Mutating a nanobody against a HicA family toxin

The target was a bacterial HicA family toxin, the toxic partner in a toxin-antitoxin addiction module. The binder was a nanobody of 126 residues.

Target sequence: MPLSGKDMRKLFLEVGYEIDSGGGKGSHWKLKKSGCPTAIVPNHKTLKPGTEHSLKKLLKAAGGKTK

Starting nanobody: QVQLQESGGGLVQAGGSLRLSCAASERTFSDYSVGWFRQGPGKEREFAAAIMALSGTTYYADSVKGRFTISRDNDKNTVYLQMNSLKPDDTAVYYCAAGDPGYSINKFKLGKADYWGQGTQVTVSS

A model of the two together, with the target as the first chain:
Amino acid sequence: MPLSGKDMRKLFLEVGYEIDSGGGKGSHWKLKKSGCPTAIVPNHKTLKPGTEHSLKKLLKAAGGKTK
Amino acid sequence: QVQLQESGGGLVQAGGSLRLSCAASERTFSDYSVGWFRQGPGKEREFAAAIMALSGTTYYADSVKGRFTISRDNDKNTVYLQMNSLKPDDTAVYYCAAGDPGYSINKFKLGKADYWGQGTQVTVSS
């Protein structure tokens, strides 16, 4: 089941990213964590497979644990 | 709302082990991120360990890394804190706490949580 943007945002928050207020207005979230690349998460009900894959790689690099 | 119940506290000699349990009345406890916190005599409550609901990622305070292990048994709706190689400095009231799915680990590290247990005393004698 593909993740939503809201589900992906929650995963980034669990691994220490925070929402940066400088992002777009409701179309995506900019998430930042010191020492890690910025994550851009689209506010979509269903993430495109390529976007989901790229964001999951970023989660792993930030020390997040995949299930 | 969720009600949390800690158990497993007690008196133990230095070098010993103890396992704490955190159980919830809510059948969906598996949806919550869970943290263990502790407050020693004359100290502020501090973060000890967490297991995050969605990612499953675990975190430990530097003072307990390598000695404490947090784990989750979703079938039993219970989170455990295995404490090995205990030291007198580990003496504290240990609190189980929980955050909704997507709870920020940074909030746990700052001592924040949405729901709190009442605490269980752990005393480590020399």
């Amino acid at each position: 089941m593909p993740l939503s943007g809201k589900d992906m945002r929650k995963l980034f928050l669990e691994v220490g990213y925070e929402i940066d207020s400088g992002g777009g207005k409701g179309s995506h979230w900019k998430l930042k964590k010191s020492g890690c690349p910025t994550a851009i998460v689209p506010n979509h009900k269903t993430l495109k497979p390529g976007t989901e894959h790229s964001l999951k790689k970023l989660l792993k690099a930030a020390g997040g644990k995949t299930k | 709302q969720v009600q949390l119940q800690e158990s497993g506290g007690g008196l133990v000699q230095a070098g010993g082990s103890l396992r704490l349990s955190c159980a919830a009345s809510e059948r969906t406890f598996s949806d919550y991120s869970v943290g263990w916190f502790r407050q020693g005599p004359g100290k502020e409550r501090e973060f000890a360990a967490a297991i995050m609901a969605l990612s499953g990622t675990t975190y430990y305070a530097d003072s307990v890394k390598g000695r404490f292990t947090i784990s989750r048994d979703n079938d039993k709706n219970t989170v455990y804190l295995q404490m090995n190689s205990l030291k007198p400095d580990d003496t504290a009231v240990y609190y189980c706490a929980a955050g909704d799915p997507g709870y920020s680990i940074n909030k746990f590290k700052l001592g924040k949580a949405d729901y709190w247990g009442q605490g269980t005393q752990v005393t480590v004698s020399s």

The site lay where a target helix bearing Lys10, Leu11, Leu13, Glu14 and Val15 ran into a loop bearing Gly16 and Glu18. The nanobody met it mainly with its CDR2 and CDR3 loops. Residues are numbered sequentially along each chain, without an antibody numbering scheme.

All structures and outcomes here are computational predictions, and none came from an assay. Every mutation was in the binder, and each mutant was made from and compared with the best design so far, called the parent.

1. Ser55Gly and Ile105Gly removed side chains from CDR2 and CDR3. Ser55 had hydrogen bonded to target Glu14 through its side chain and backbone, while Ile105 lay against target Glu14 and Val15 and made a backbone hydrogen bond with Leu13. As a result of the pair, predicted affinity decreased sharply. No reliable binding pose emerged. Losing a hydroxyl, losing nonpolar bulk or loosening the loops could each have been responsible.

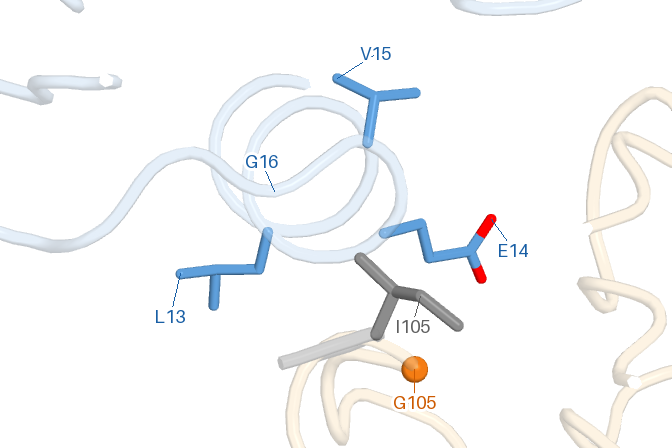
Ile105Gly laid onto the parent's pose near target Leu13, Glu14 and Val15, with the old side chain gray, the new residue orange and target residues blue. In every panel, a dashed line is a polar contact in that particular model; the text goes by what most predictions agree on, which may be fewer bonds.

2. Leu54Thr and Ser55Arg changed neighbors in CDR2. Leu54 had rested on target Lys10, Leu11 and Glu14, and both residues hydrogen bonded to Glu14. With these mutations, modelled affinity fell steeply. The mutant could not be placed with confidence. Threonine offers less nonpolar reach than leucine, and arginine may have been too large for the serine's place.

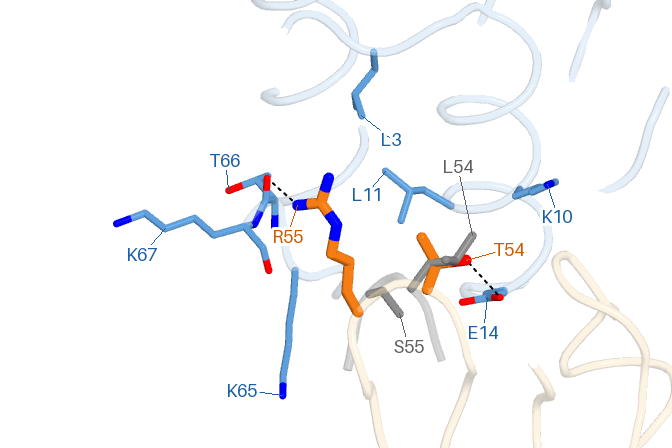
Leu54Thr and Ser55Arg with target Lys10, Leu11 and Glu14.

3. Met52Arg and Ala53Gln enlarged two CDR2 residues. Met52 had pressed against target Glu14, and the backbone of Ala53 hydrogen bonded to it. In our computational screen, the pair was predicted to weaken binding greatly. The binding geometry became uncertain, perhaps because longer polar side chains crowded the glutamate.

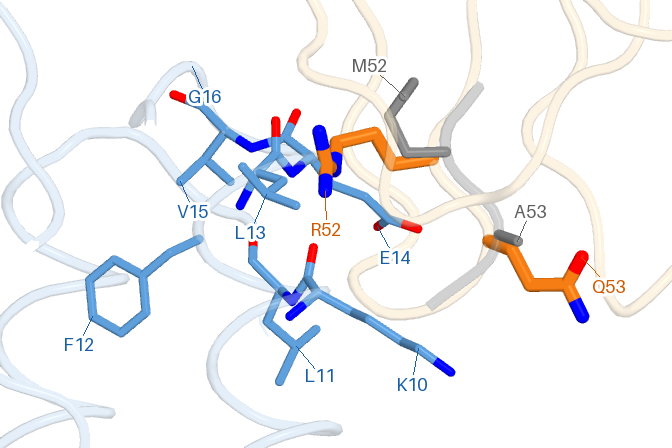
Met52Arg and Ala53Gln laid onto the parent's pose beside the target stretch from Lys10 to Gly16.

4. Ser104Thr added a methyl group to a CDR3 serine that hydrogen bonded to target Glu18. As a result, predicted affinity dropped markedly. No dependable pose was found. Threonine keeps the hydroxyl, so its branching may have misaligned that group or strained the loop.

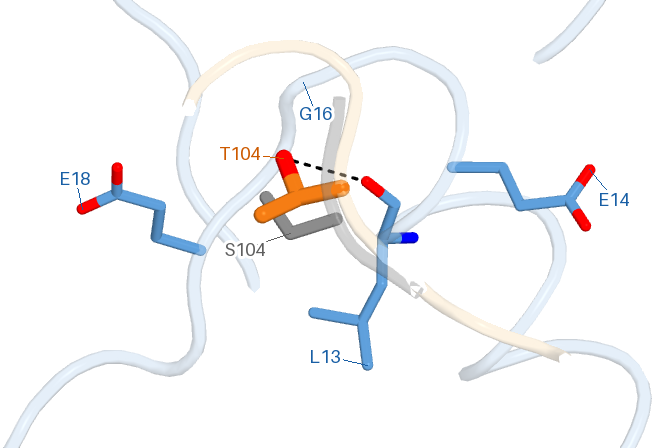
Ser104Thr with target Leu13, Glu14, Gly16 and Glu18.

5. Pro101Ala and Tyr103Asp altered CDR3, where Pro101 had grazed target Lys10 and Tyr103 had brushed Leu13 and Glu14. Through these mutations, predicted affinity rose, and the mutant became the parent. Both new residues still touched the target only lightly, but binder Gly102, between them, gained a backbone hydrogen bond to target Glu14, while binder Ile105 stopped resting on target Val15. Removing proline's ring may have let the loop settle differently, although neither mutation was tested alone.

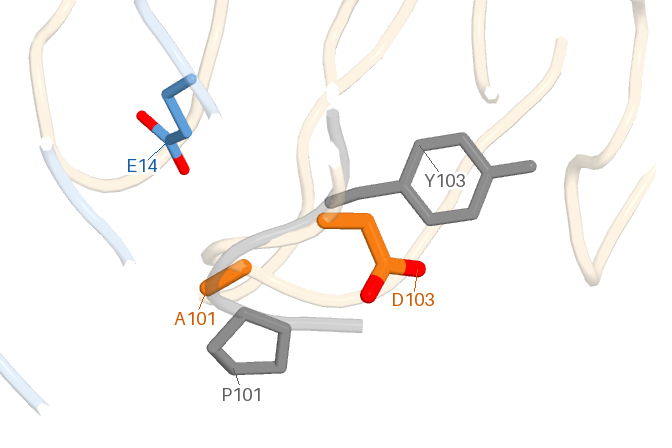
Pro101Ala and Tyr103Asp with target Glu14.

6. Ser55Thr put a branch on the CDR2 serine whose side chain and backbone hydrogen bonded to target Glu14. The screen predicted much weaker binding. The mutant had no well-defined pose. In this parent, the loop may have been unable to accommodate the extra methyl group.

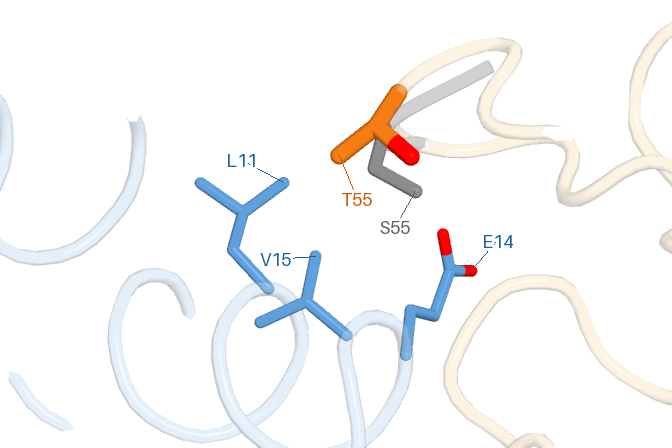
Ser55Thr laid onto the parent's pose near target Leu11, Glu14 and Val15.

7. Thr58Ile in CDR2 and Gly99Arg in CDR3 replaced residues with no consistent target contact. As a result of the pair, predicted affinity increased, and both were carried forward. Neither new side chain made a lasting contact, so the interface did not explain the gain. An effect on loop shape was possible, but could not be assigned to either mutation.

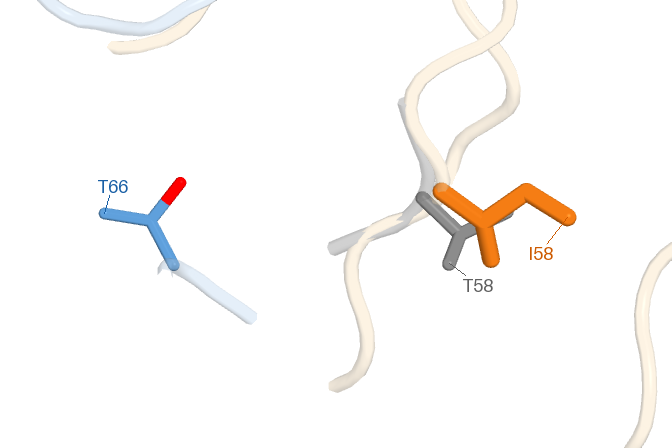
Thr58Ile with target Thr66.

8. Asp103Lys reversed the charge of a CDR3 residue that skimmed target Leu13 and Glu14. With this change, modelled affinity rose, giving a new parent. Lysine made the same faint contacts and no salt bridge. A positive charge may have suited the nearby target glutamates better, which would suggest that the aspartate in mutant 5 had merely been tolerated.

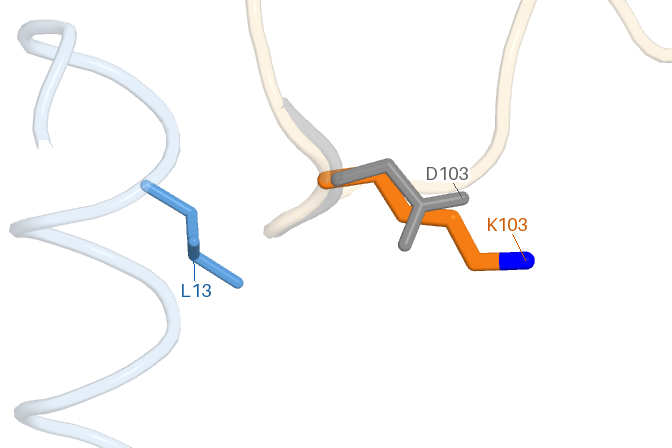
Asp103Lys with target Leu13.

9. Thr28Ser in CDR1 and Thr57Ala in CDR2 trimmed two threonines. Thr28 had no regular target contact, and Thr57 by now only grazed target Val15 and Gly63. The pair was predicted to leave binding about unchanged, and the parent was kept. Ser28 remained out of contact and Ala57 brushed target Glu14 and Val15, so neither threonine seemed to contribute much.

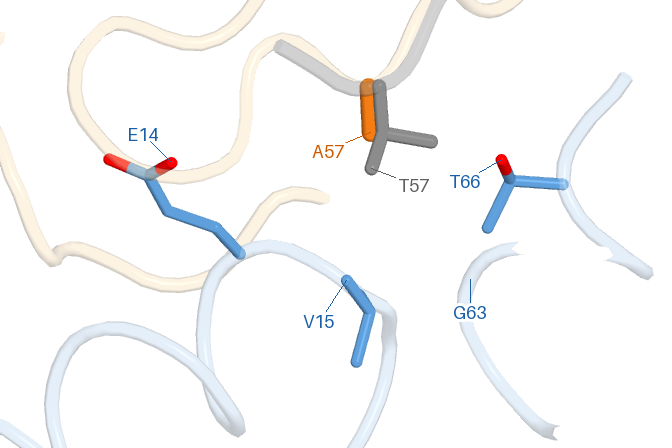
Thr57Ala with target Glu14, Val15, Gly63 and Thr66.

10. Leu54Arg replaced the CDR2 leucine that lay on target Lys10 and Glu14 and hydrogen bonded to Glu14 through its backbone. As a result, predicted affinity decreased. Arginine kept the Glu14 contacts but no longer rested on Lys10. Leucine probably suited the hydrocarbon stem of that lysine, whereas arginine brought a like charge near it.

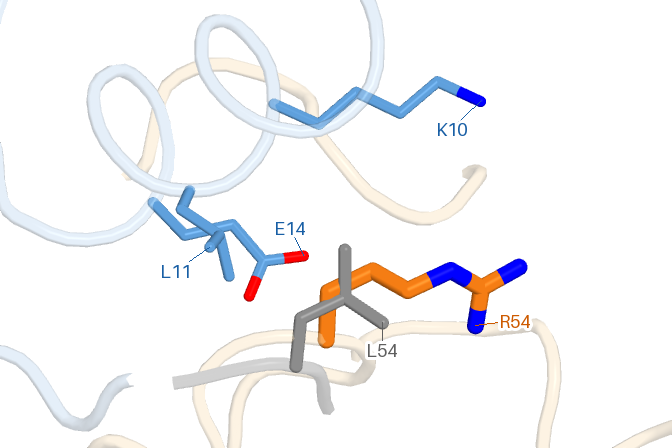
Leu54Arg with target Lys10, Leu11 and Glu14.

11. Ser55Thr was tried again in the newer parent, where the serine still hydrogen bonded to target Glu14. This time, modelled affinity held about steady, and the mutation was not kept. Threonine preserved the hydrogen bonding and nestled against target Leu11 and Glu14, while binder Leu54 regained contact with Leu11. The contrast with mutant 6 suggested that tolerance of the methyl group depended on the rest of the binder.

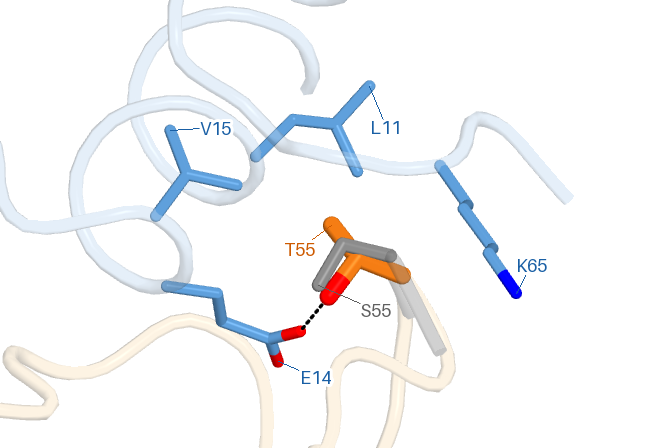
Ser55Thr with target Leu11, Glu14, Val15 and Lys65.

12. Gly56Arg added a long, charged side chain at a CDR2 position in marginal contact with target Glu14. The screen predicted essentially unchanged binding, so the parent stayed. The contact remained marginal, probably because the arginine pointed toward solvent.

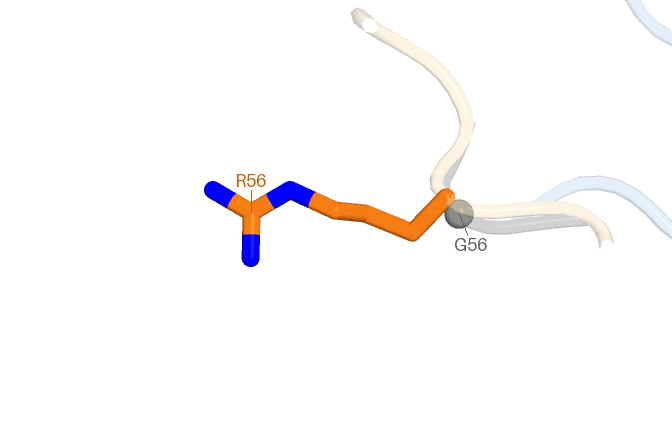
Gly56Arg, with no target residue close enough to be drawn.

13. Met52Arg, now alone, replaced the CDR2 methionine lying against target Glu14. As a result, predicted affinity decreased sharply. As in mutant 3, no trustworthy pose emerged. Despite its complementary charge, arginine's bulky polar tip may not have fitted where methionine covered the glutamate.

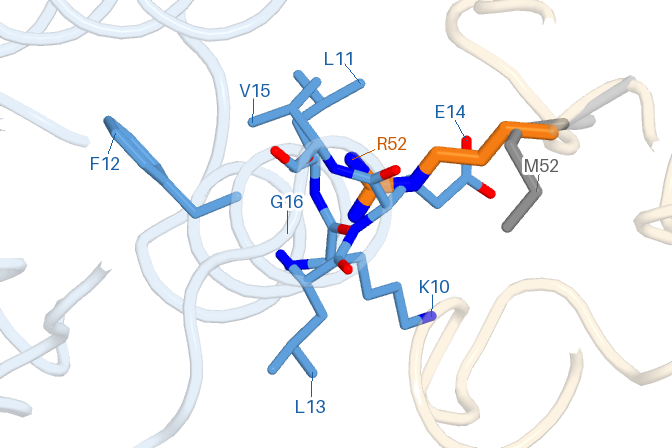
Met52Arg laid onto the parent's pose near target Leu13, Glu14 and Val15.

14. Ser33Asn in CDR1 was combined with Gly102Leu in CDR3. Ser33, initially hydrogen bonded to target Glu14, now only brushed it, while Gly102 bonded to it through the backbone. With this pair, modelled affinity fell steeply. The pose could not be established. Either larger residue might have crowded Glu14, and leucine might also have disfavored a backbone shape open to glycine.

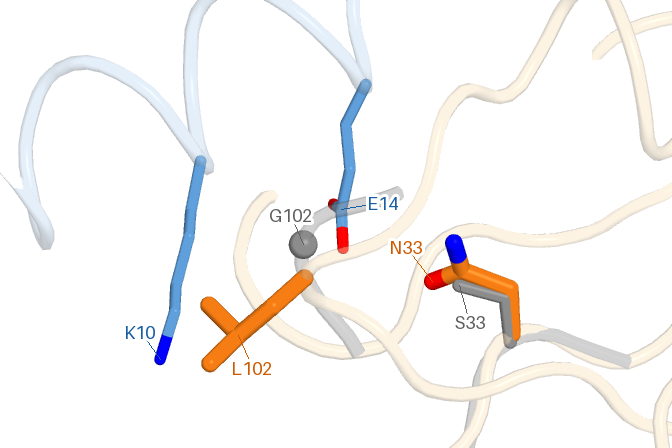
Gly102Leu and Ser33Asn laid onto the parent's pose with target Lys10 and Glu14.

15. Tyr59Lys replaced the CDR2 tyrosine that hydrogen bonded to the backbone of target Glu14. The screen predicted far weaker binding. The mutant found no convincing placement. Lysine can donate hydrogen bonds, but its flexible chain probably could not stand in for a hydroxyl held on a rigid ring.

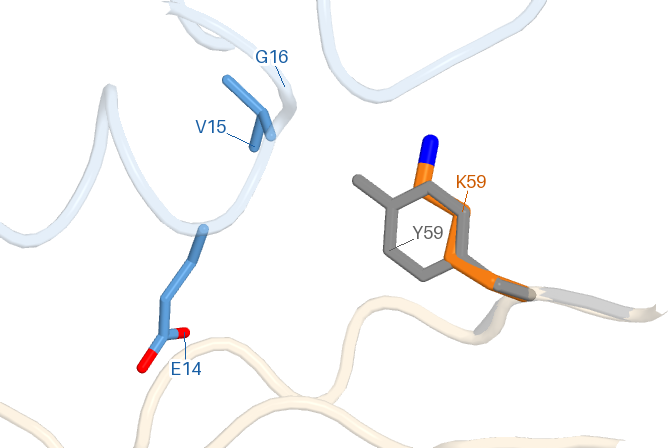
Tyr59Lys laid onto the parent's pose near target Glu14, Val15 and Gly16.

16. Ala53His in CDR2 accompanied Gly102Glu in CDR3. Ala53 had by now only light contact with target Glu14, and Gly102 supplied its backbone hydrogen bond. As a result of the pair, predicted affinity dropped greatly. His53 still just grazed Glu14, while Glu102 lost the backbone bond, formed salt bridges with target Arg9 and Lys10, and lay against Lys10. Binder Leu54 shifted its packing from target Glu14 to Asp7 and Leu11, and binder Ser104 bonded to the backbone of target Tyr17. The new contacts apparently did not make up for a poorer hold on Glu14.

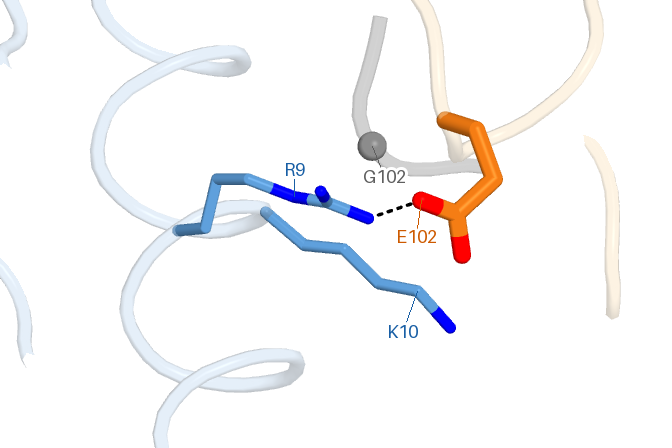
Gly102Glu with target Arg9 and Lys10, the parent laid onto the mutant's pose.

17. Tyr59Asp in CDR2 came with Ala101Ile in CDR3. Tyr59 had bonded to the backbone of target Glu14, which Ala101 touched only faintly. Through these mutations, modelled affinity fell a long way. No pose was well supported. Losing the tyrosine could have sufficed, as in mutant 15, so the effect of isoleucine remained unknown.

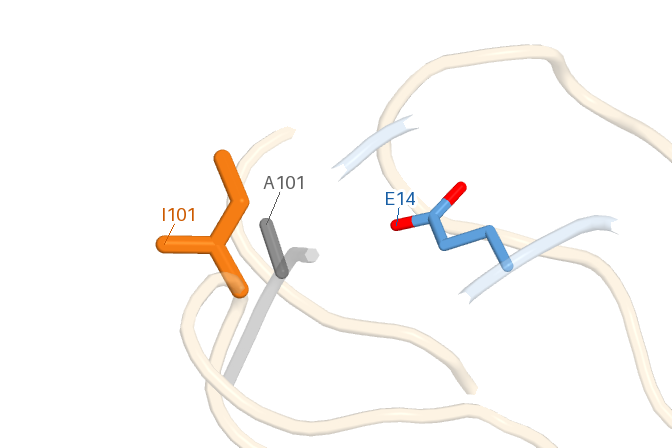
Ala101Ile laid onto the parent's pose with target Glu14.

18. Gly102Leu and Lys107Ser both lay in CDR3, where Gly102 bonded to target Glu14 through its backbone and Lys107 skimmed target Glu18. The pair was predicted to weaken binding severely. The placement was again uncertain. Every mutant that replaced Gly102 had fared badly, suggesting a need for glycine, though each also carried another mutation.

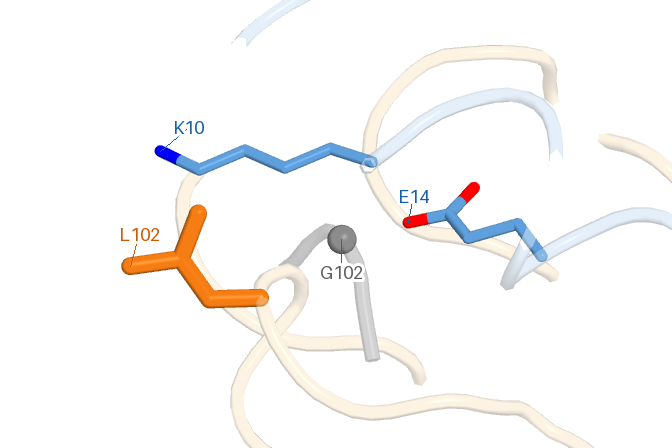
Gly102Leu laid onto the parent's pose with target Lys10 and Glu14.

The best design was mutant 8, which differed from the start by Thr58Ile, Gly99Arg, Pro101Ala and Tyr103Lys. It was predicted to bind far better than the starting nanobody, with a confidently modelled interface.

Final nanobody: QVQLQESGGGLVQAGGSLRLSCAASERTFSDYSVGWFRQGPGKEREFAAAIMALSGTIYYADSVKGRFTISRDNDKNTVYLQMNSLKPDDTAVYYCAARDAGKSINKFKLGKADYWGQGTQVTVSS

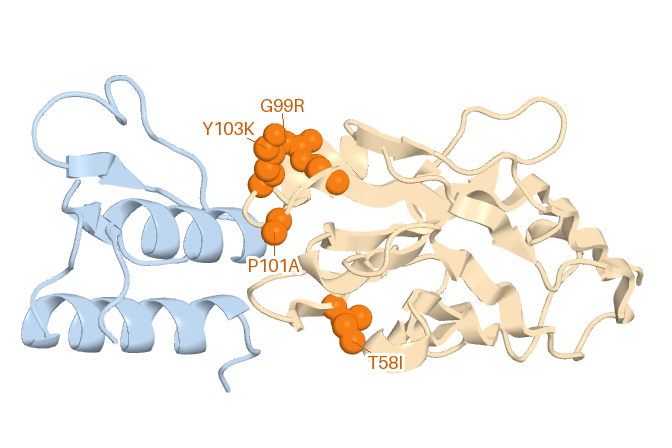
The whole final complex, with the target pale blue, the binder pale orange and side chains that differ from the start as orange spheres.

The predictions favored a binder that surrounded target Glu14 with uncharged groups. On the binder, this meant methionine at 52, leucine at 54 reaching target Lys10, a small hydroxyl side chain at 55, tyrosine at 59 and probably glycine at 102. Binder Ile105 added nonpolar cover and a backbone bond to target Leu13. Small polar residues served the adjoining target loop, with Ser104 bonding to Glu18 and Asn106 to Glu18 and the Gly16 backbone, although Asn106 was never varied.

The predicted gains came from binder positions with little or no direct contact, including a lysine at 103. The predictions argued against positive side chains at 52, 54 or 59, branching at 104, and trading the close fit around target Glu14 for salt bridges elsewhere.